# Mutating a minibinder against an FeS cluster biogenesis domain-containing protein

The target was an FeS cluster biogenesis domain-containing protein, or possibly one domain of it: MENSDITLSEAAAKRIAQIVAADAGKQALRVSVEGGGCSGFSYKFDLAENPADDDIVIARGDAKVLIDSMSVIYMAGSEIDFVDNLLGQSFQIKNPNAVASCGCGTSFSI

The starting minibinder had this sequence: NRRVEIFNIARLYLRDALRAGKMSKRVARRDLRRLRAAVRHYERRLAARGDASGRERRDAGEMLRKYRAIRREVRRLLRQ

Predicted complex (target, then binder):
Amino acid sequence: MENSDITLSEAAAKRIAQIVAADAGKQALRVSVEGGGCSGFSYKFDLAENPADDDIVIARGDAKVLIDSMSVIYMAGSEIDFVDNLLGQSFQIKNPNAVASCGCGTSFSI
Amino acid sequence: NRRVEIFNIARLYLRDALRAGKMSKRVARRDLRRLRAAVRHYERRLAARGDASGRERRDAGEMLRKYRAIRREVRRLLRQ
């Protein structure tokens, strides 16, 4: 799965680098797709020390994102963005495979 | 049908990884659960509409049959 076309916006890369720098021993943000949530799937975000055997690594600047090989299939073509608006800060996944998302922003369906 | 295409790509990835002997029991359980969620979601989506086309019903049936086949392969791994 070398050509997943998953990208990281400049805003997301900057924020990930800040978060990782503030947490000793963490090197990357892990993003995964799990079953559940309002729309049948949800994104899960974790700080990670090391890649797992089935991770792909997406790098931009000092930021690294790890995504397991099955999650990559569901996220193909996505942009990982970071939005800081009104009353909140959140990572947003702009996933071309998604046909609906929950209002909370962490759930989607295909 | 993008949903069916993505499901098949994910299912074939899991099948090939299982057959290559490169997948732990924990990862196999995780990935099987993800495939189950895709099938259940499509079934719920069609039920909510109430007017699924013949093609849509056939696709859902095929997804379920393929899920059950890969579930058998994962269950075999889990017994080892």

All structures and binding outcomes here were predicted by computation, and none has been measured.

1. Ile9Lys, in the binder's first helix, appeared beneficial to predicted binding. Isoleucine had rested against Ile73 on a helix of the target, and lysine did the same, as the long hydrocarbon stem beneath its charge allows. The contacts that changed were on the binder's second helix: Ala37 met target Gly35, Ala38 met target Phe41, and His41 traded packing against target Ser109 for Ser39. A small adjustment in fit may have helped, though the contact at position 9 did not itself explain the gain. This variant became the current lead.

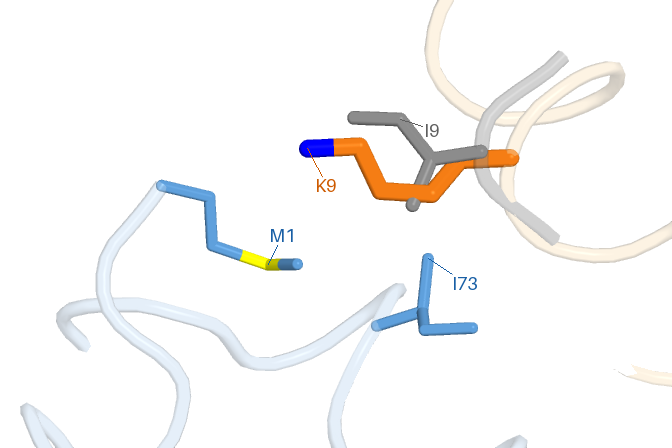
Ile9Lys with target Met1 and Ile73, showing the old side chain in gray, the new one in orange and the target's residues in blue. Dashes in these pictures mark polar contacts in a single prediction; a bond that most other predictions lack is treated as absent in the text.

2. What Ala10Met did, basically, was reduce predicted binding sharply. In the current lead, the methyl group of this first-helix alanine sat against target Met70 and Tyr74. With methionine there, the binder could no longer be placed on the target with confidence. Alanine lets two helices approach closely, so a likely explanation is that the longer side chain had nowhere to go. Ala10 stayed.

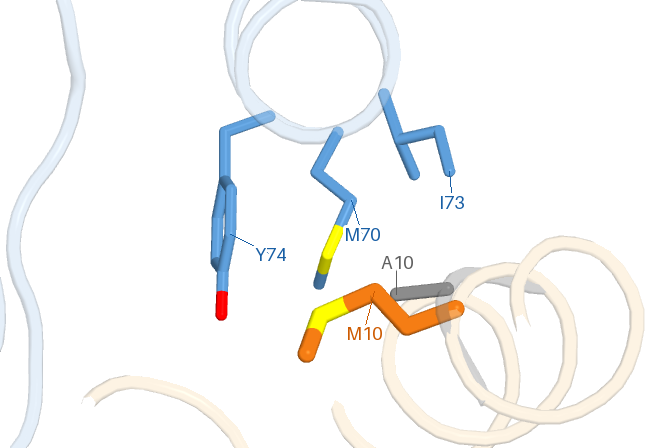
Ala10Met, shown with target Met70, Ile73 and Tyr74.

3. Following Val27Glu, in the second helix, modelled binding was greatly reduced. Valine had only grazed target Asp54, and glutamate found no lasting partner. The binder shifted, losing the salt bridge from its Arg30 to target Asp68 and the contact from its Ala37 to target Gly35. Binder Asp31 also moved away from the like charge of target Asp54, which was evidently too little compensation. Another negative charge near this acidic part of the target was probably repelled, and the mutation was dropped.

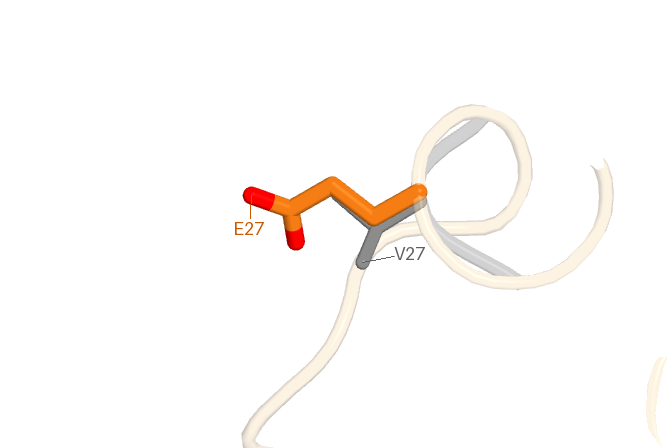
Val27Glu, with the old binder overlaid on the new pose and no target residue near enough to draw.

4. Predicted binding by the Arg30Lys variant trailed that of the current lead. From the second helix, arginine had formed salt bridges with target Asp54 and Asp68 while also lying against Asp68. Lysine kept the positive charge but made no consistent contact. Binder Arg3 also lost its hydrogen bond to the backbone of target Ile110, and binder Arg34 its salt bridge to target Glu34. Arginine's longer reach and broad guanidinium group can probably span the two aspartates in a way that lysine's single amine cannot. Arg30 was retained.

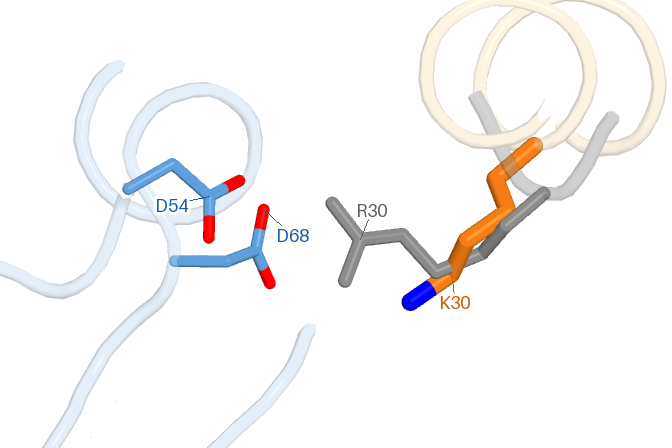
Arg30Lys beside target Asp54 and Asp68.

5. Tyr13Val + Leu14Trp, both in the first helix, appeared strongly detrimental to predicted binding. Tyr13 had covered target Ser69, Met70 and Ile73, while Leu14 just brushed Met70. In the variant, Trp14 took over that patch and Val13 lay against target Asn3 and Val72. The whole binder moved, picking up new contacts through its Ile6 and Phe7 but separating its Arg3 from target Ile110 and its Ile6 from target Tyr74. Moving the aromatic ring one step around the helix may have dragged the binder out of register. Neither mutation was tested alone, and both were discarded.

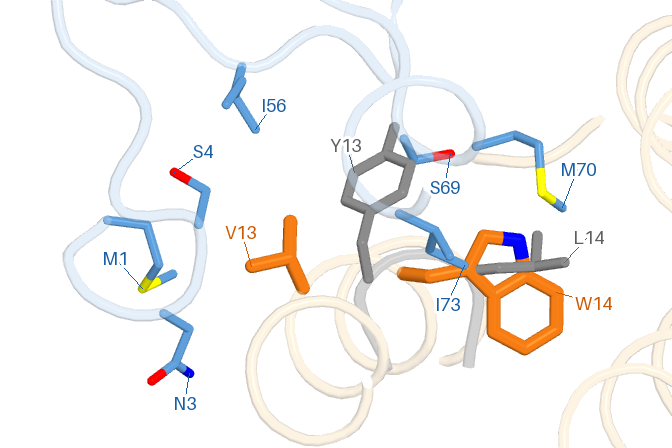
Tyr13Val + Leu14Trp, with the old binder overlaid on the new pose, among target residues including Asn3, Ser69, Met70 and Ile73.

6. What His41Met did was boost predicted binding. This second-helix histidine had touched target loop residues Ser39 and Gly40, with a hydrogen bond to the Ser39 backbone. Methionine gave up that bond and settled against target Gly40, Phe41, Ser109 and Ile110. A flexible, nonpolar side chain suits phenylalanine and isoleucine neighbours, and this packing seems to have outweighed both the missing hydrogen bond and a lost contact between binder Ala37 and target Gly35. The current lead now carried Ile9Lys + His41Met.

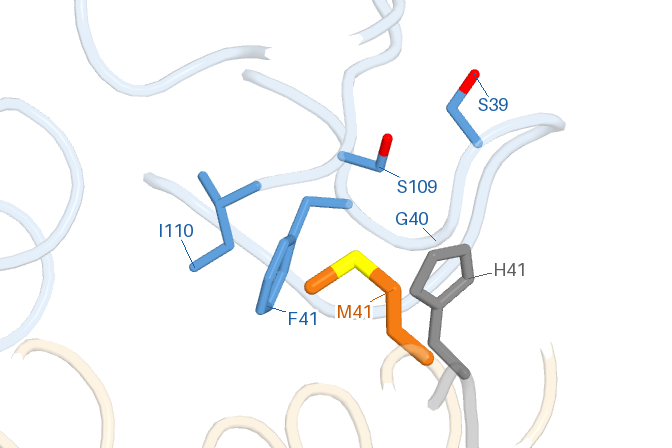
His41Met with target Ser39, Gly40, Phe41, Ser109 and Ile110.

7. Following Lys9Gln + Leu35Phe, computed binding fell steeply. The mutated positions kept their partners: glutamine skimmed target Ile73, as lysine did in the current lead, and phenylalanine replaced leucine against target Met70 from the second helix. However, binder Ala10 came away from target Met70 and Tyr74. New contacts from binder Phe7 to target Tyr74 and from binder Arg45 to target Ser109 did not rescue the variant. The larger ring may have propped the helices apart, but its effect could not be separated from that of the glutamine. Neither was kept.

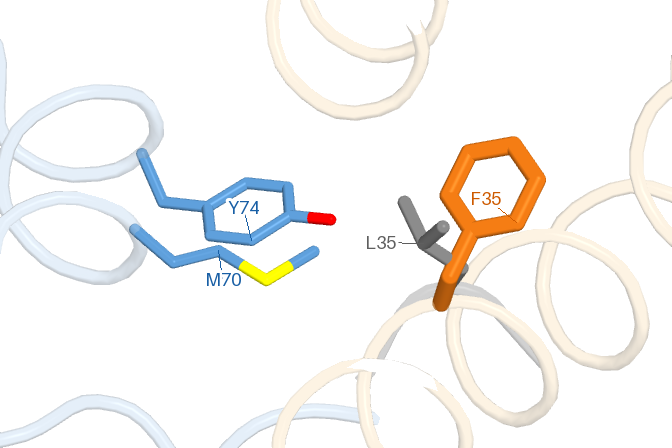
Leu35Phe next to target Met70 and Tyr74.

8. Predicted binding by the Arg3Tyr + Arg34Trp variant fell far behind that of the current lead. Arg3, early in the first helix, had packed against target Ile110 and hydrogen-bonded to its backbone. Arg34, in the second helix, had made salt bridges to target Glu34 and Asp68, hydrogen bonds to Ser71 and the Val33 backbone, and a contact with Met70. The variant gave no trustworthy model of the complex. Two rigid aromatic groups may have fitted poorly while also removing these polar links, although the blame could not be assigned to either one. The lead was unchanged.

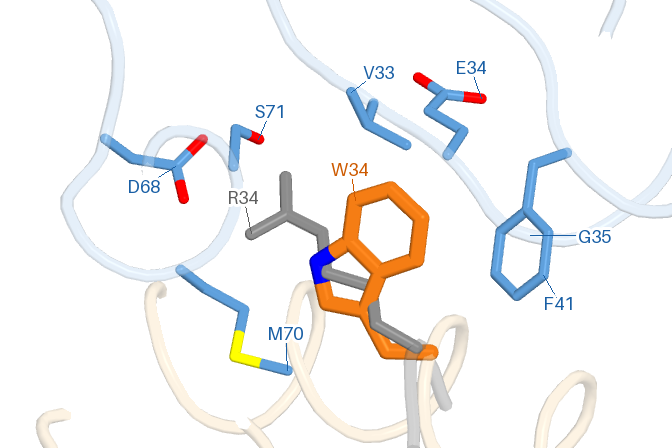
Arg34Trp among target Val33, Glu34, Gly35, Phe41, Asp68, Met70 and Ser71.

9. Asp31Trp appeared highly detrimental to modelled binding. This second-helix aspartate had leaned on target Met70 while sitting near the negative charges of target Asp54 and Asp68. Tryptophan removed the like charge, yet no reliable bound arrangement emerged. The likeliest reading is that its large indole ring did not fit beside target Met70, and that crowding cost more than any relief from repulsion could repay. Asp31 remained.

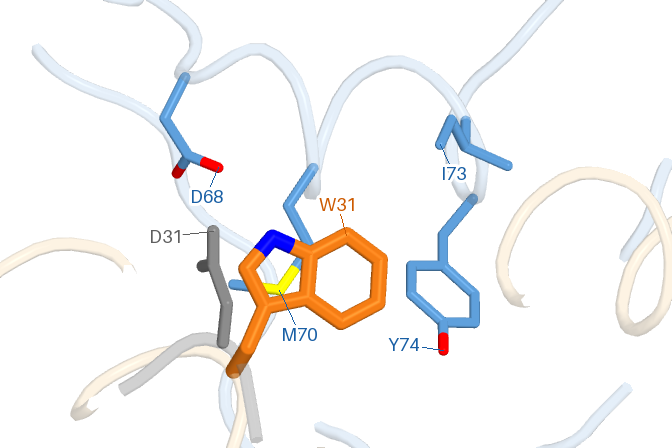
Asp31Trp with target Asp68, Met70, Ile73 and Tyr74.

10. What Ala10Val did was cut predicted binding severely. In the current lead, alanine nestled among target Met70, Ile73 and Tyr74, and with valine the binder's placement became uncertain. Valine adds only two carbons, but it branches right beside the backbone and is less comfortable in a helix. Together with Ala10Met, this suggested that the site had very little spare room, however hydrophobic its surroundings. The mutation was set aside.

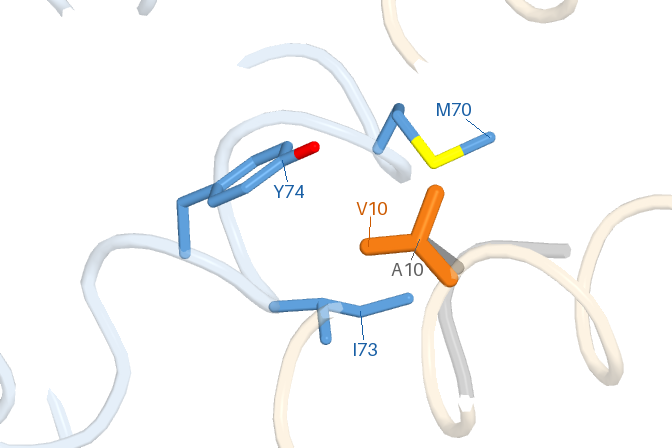
Ala10Val facing target Met70, Ile73 and Tyr74.

11. Following Arg55Glu, predicted binding was essentially unaltered. Position 55 lies in the binder's third helix, and neither side chain made a persistent contact with the target. Even a full charge reversal mattered little here, in contrast to the glutamate introduced at binder position 27, so the effect of a charge seemed to depend on where it sat. The current lead kept Arg55.

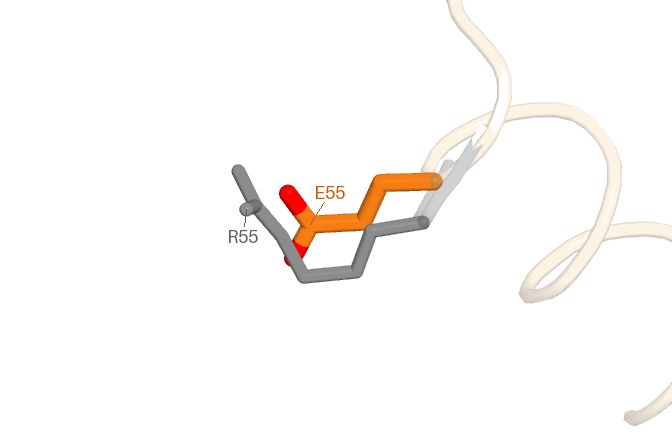
Arg55Glu, with no target residue close enough to be shown.

12. Predicted binding by the Arg3Met + Arg34Leu variant surpassed that of the current lead. Met3 gave up arginine's hydrogen bond to target Ile110 but packed against both Ile110 and Phe41. Leu34 exchanged arginine's salt bridges and side-chain hydrogen bonds for packing against target Val33, Glu34, Phe41 and Tyr74, and its backbone formed a hydrogen bond with Tyr74. Elsewhere, binder Arg2 settled against target Asn97 and Ile110, binder Arg45 bonded to the Ile110 backbone, and binder Leu35 left target Met70. Covering nonpolar surface was plausibly worth more than the charged contacts, which must compete with water. This variant alone could not divide the credit, and both mutations joined the current lead.

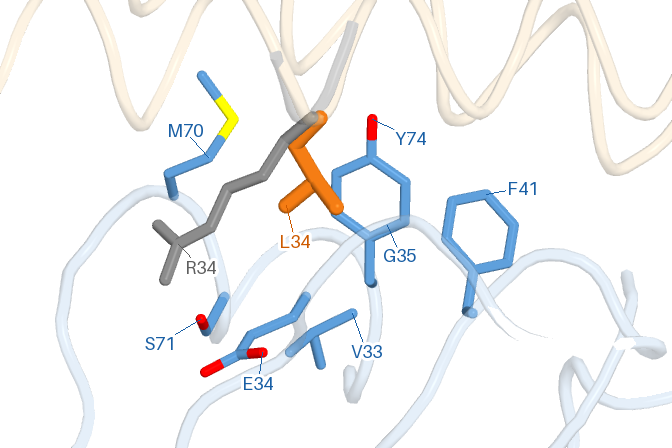
Arg34Leu among target Val33, Glu34, Gly35, Phe41, Met70, Ser71 and Tyr74.

13. Arg30Trp + Asp31Glu appeared very damaging to predicted binding. Tryptophan still lay against target Asp68 but could not replace arginine's salt bridges to Asp54 and Asp68. Glutamate, like the aspartate before it, touched target Met70 and held a negative charge near Asp68. Contacts from binder Arg2 to target Ile110 and from binder Met3 to target Phe41 also disappeared, as did the hydrogen bond between binder Leu34 and target Tyr74. Given Arg30Lys, the missing salt bridges were a reasonable suspect, though the longer acid may have contributed. The pair was not carried forward.

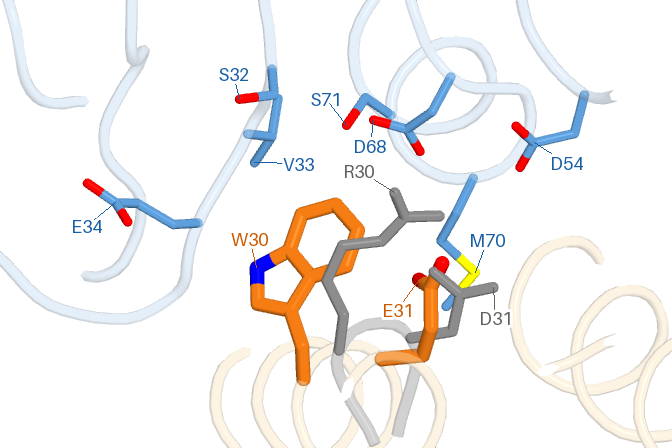
Arg30Trp + Asp31Glu with target residues including Glu34, Asp54, Asp68 and Met70.

14. What Met3Arg did, basically, was leave predicted binding as it was. Methionine had packed against target Phe41 and Ile110, whereas the restored arginine only skimmed Val99 and Ile110. Other contacts were traded: binder Leu14 and Leu35 gained target Met70, for example, while binder Arg2 and Ile6 lost target Ile110. Because this reversion kept Leu34 and held on to the improvement, it pointed to Arg34Leu as the main source of the gain in variant 12. The current lead retained Met3.

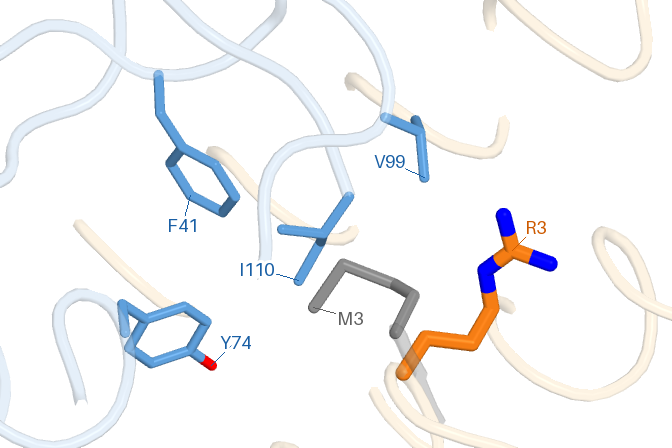
Met3Arg with target Phe41, Tyr74, Val99 and Ile110.

15. Following Ala10Asp, computed binding was reduced. Aspartate kept alanine's contacts with target Met70 and Tyr74 and added a hydrogen bond to Tyr74, but it no longer touched Ile73. Binder Met3 also lost target Phe41 and Ile110, and binder Arg2 lost Ile110. The hydrogen bond may explain why aspartate fared less badly than methionine or valine, yet a larger, charged group still seemed ill suited to this tight, mostly nonpolar site. Alanine stayed in place.

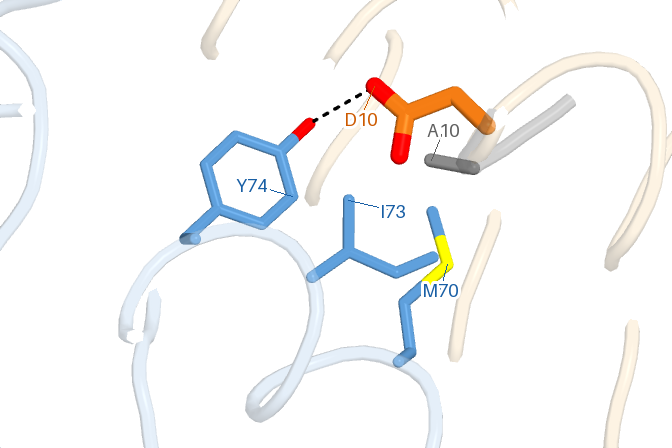
Ala10Asp beside target Met70, Ile73 and Tyr74.

16. Predicted binding by the Ile6Leu variant resembled that of the current lead. Leucine preserved this first-helix position's contacts with target Tyr74, Asn97 and Ile110 and added Ile73. Binder Met3 also reached target Tyr74, but binder Tyr13 lost target Met70, and the backbone of binder Leu34 lost its hydrogen bond to Tyr74. The two equally sized hydrophobic side chains apparently did much the same job, and Ile6 was kept.

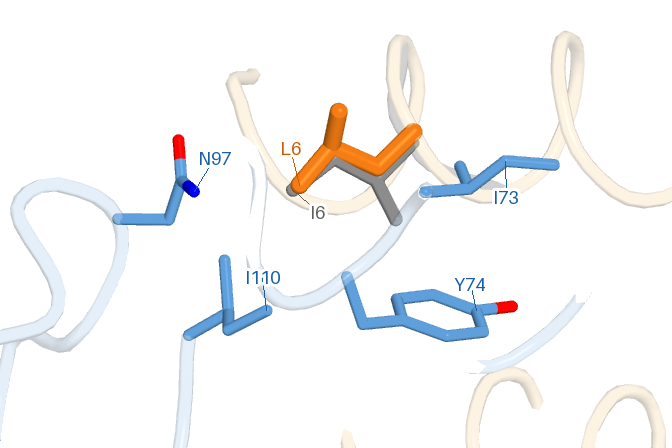
Ile6Leu with target Ile73, Tyr74, Asn97 and Ile110.

17. Met3Val appeared inconsequential for predicted binding. The shorter valine held on to target Ile110 but no longer reached Phe41. Among other changes, binder Arg30 lost its salt bridge to target Asp54 and its packing against Asp68 while gaining contacts with target Val33 and Glu34, and binder Tyr13 formed a hydrogen bond to Asp54. These exchanges may have roughly cancelled. With methionine, arginine and valine performing alike, position 3 looked tolerant, and the current lead stood.

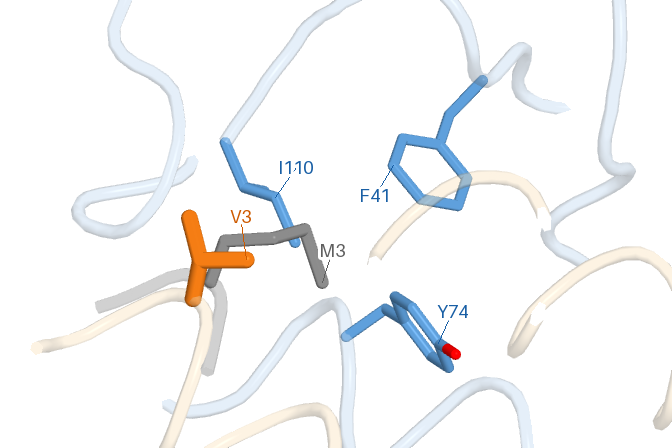
Met3Val near target Phe41, Tyr74 and Ile110.

The best design overall was variant 12, which carried Arg3Met + Ile9Lys + Arg34Leu + His41Met and was predicted to bind far better than the starting minibinder, with a confidently modelled interface.

Its sequence was: NRMVEIFNKARLYLRDALRAGKMSKRVARRDLRLLRAAVRMYERRLAARGDASGRERRDAGEMLRKYRAIRREVRRLLRQ

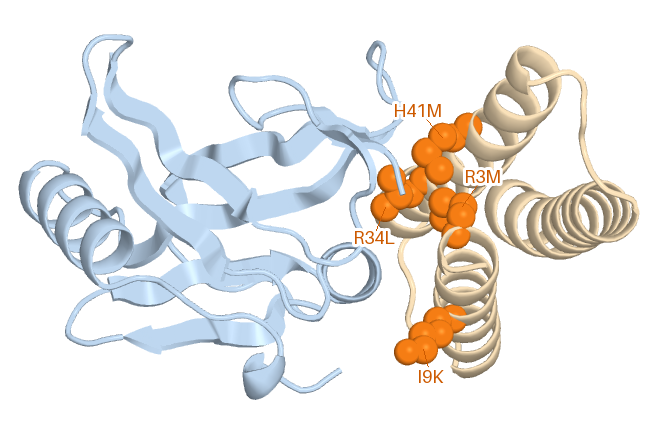
The final complex, with the target in pale blue, the binder in pale orange and the side chains that differ from the start as orange spheres.

For this target, the predictions favored a binder whose first two helices cover a largely nonpolar surface made of target Met70, Ile73, Tyr74, Phe41 and Ile110. On the binder's first helix, that meant isoleucine or leucine at position 6 and, above all, a small alanine at 10. Binder Tyr13 lay across the target helix too, though it was never changed on its own. Position 3 accepted several side chains, and lysine was preferred to isoleucine at 9 for reasons the contacts left unclear.

On the binder's second helix, the predictions favored medium-sized hydrophobic side chains reaching target Phe41, namely leucine at 34 and methionine at 41, even at the cost of polar contacts. Position 30 called for arginine facing target Asp54 and Asp68, where lysine was no substitute. Binder Arg2 and Arg45 added hydrogen bonds to target loops, although neither was mutated. The changes to avoid were anything larger than alanine at binder position 10, a new negative charge at 27, and the loss of Arg30. New aromatic bulk at the interface also deserves caution, since every variant that introduced it, alone at 31 or alongside another mutation elsewhere, was predicted to bind far worse.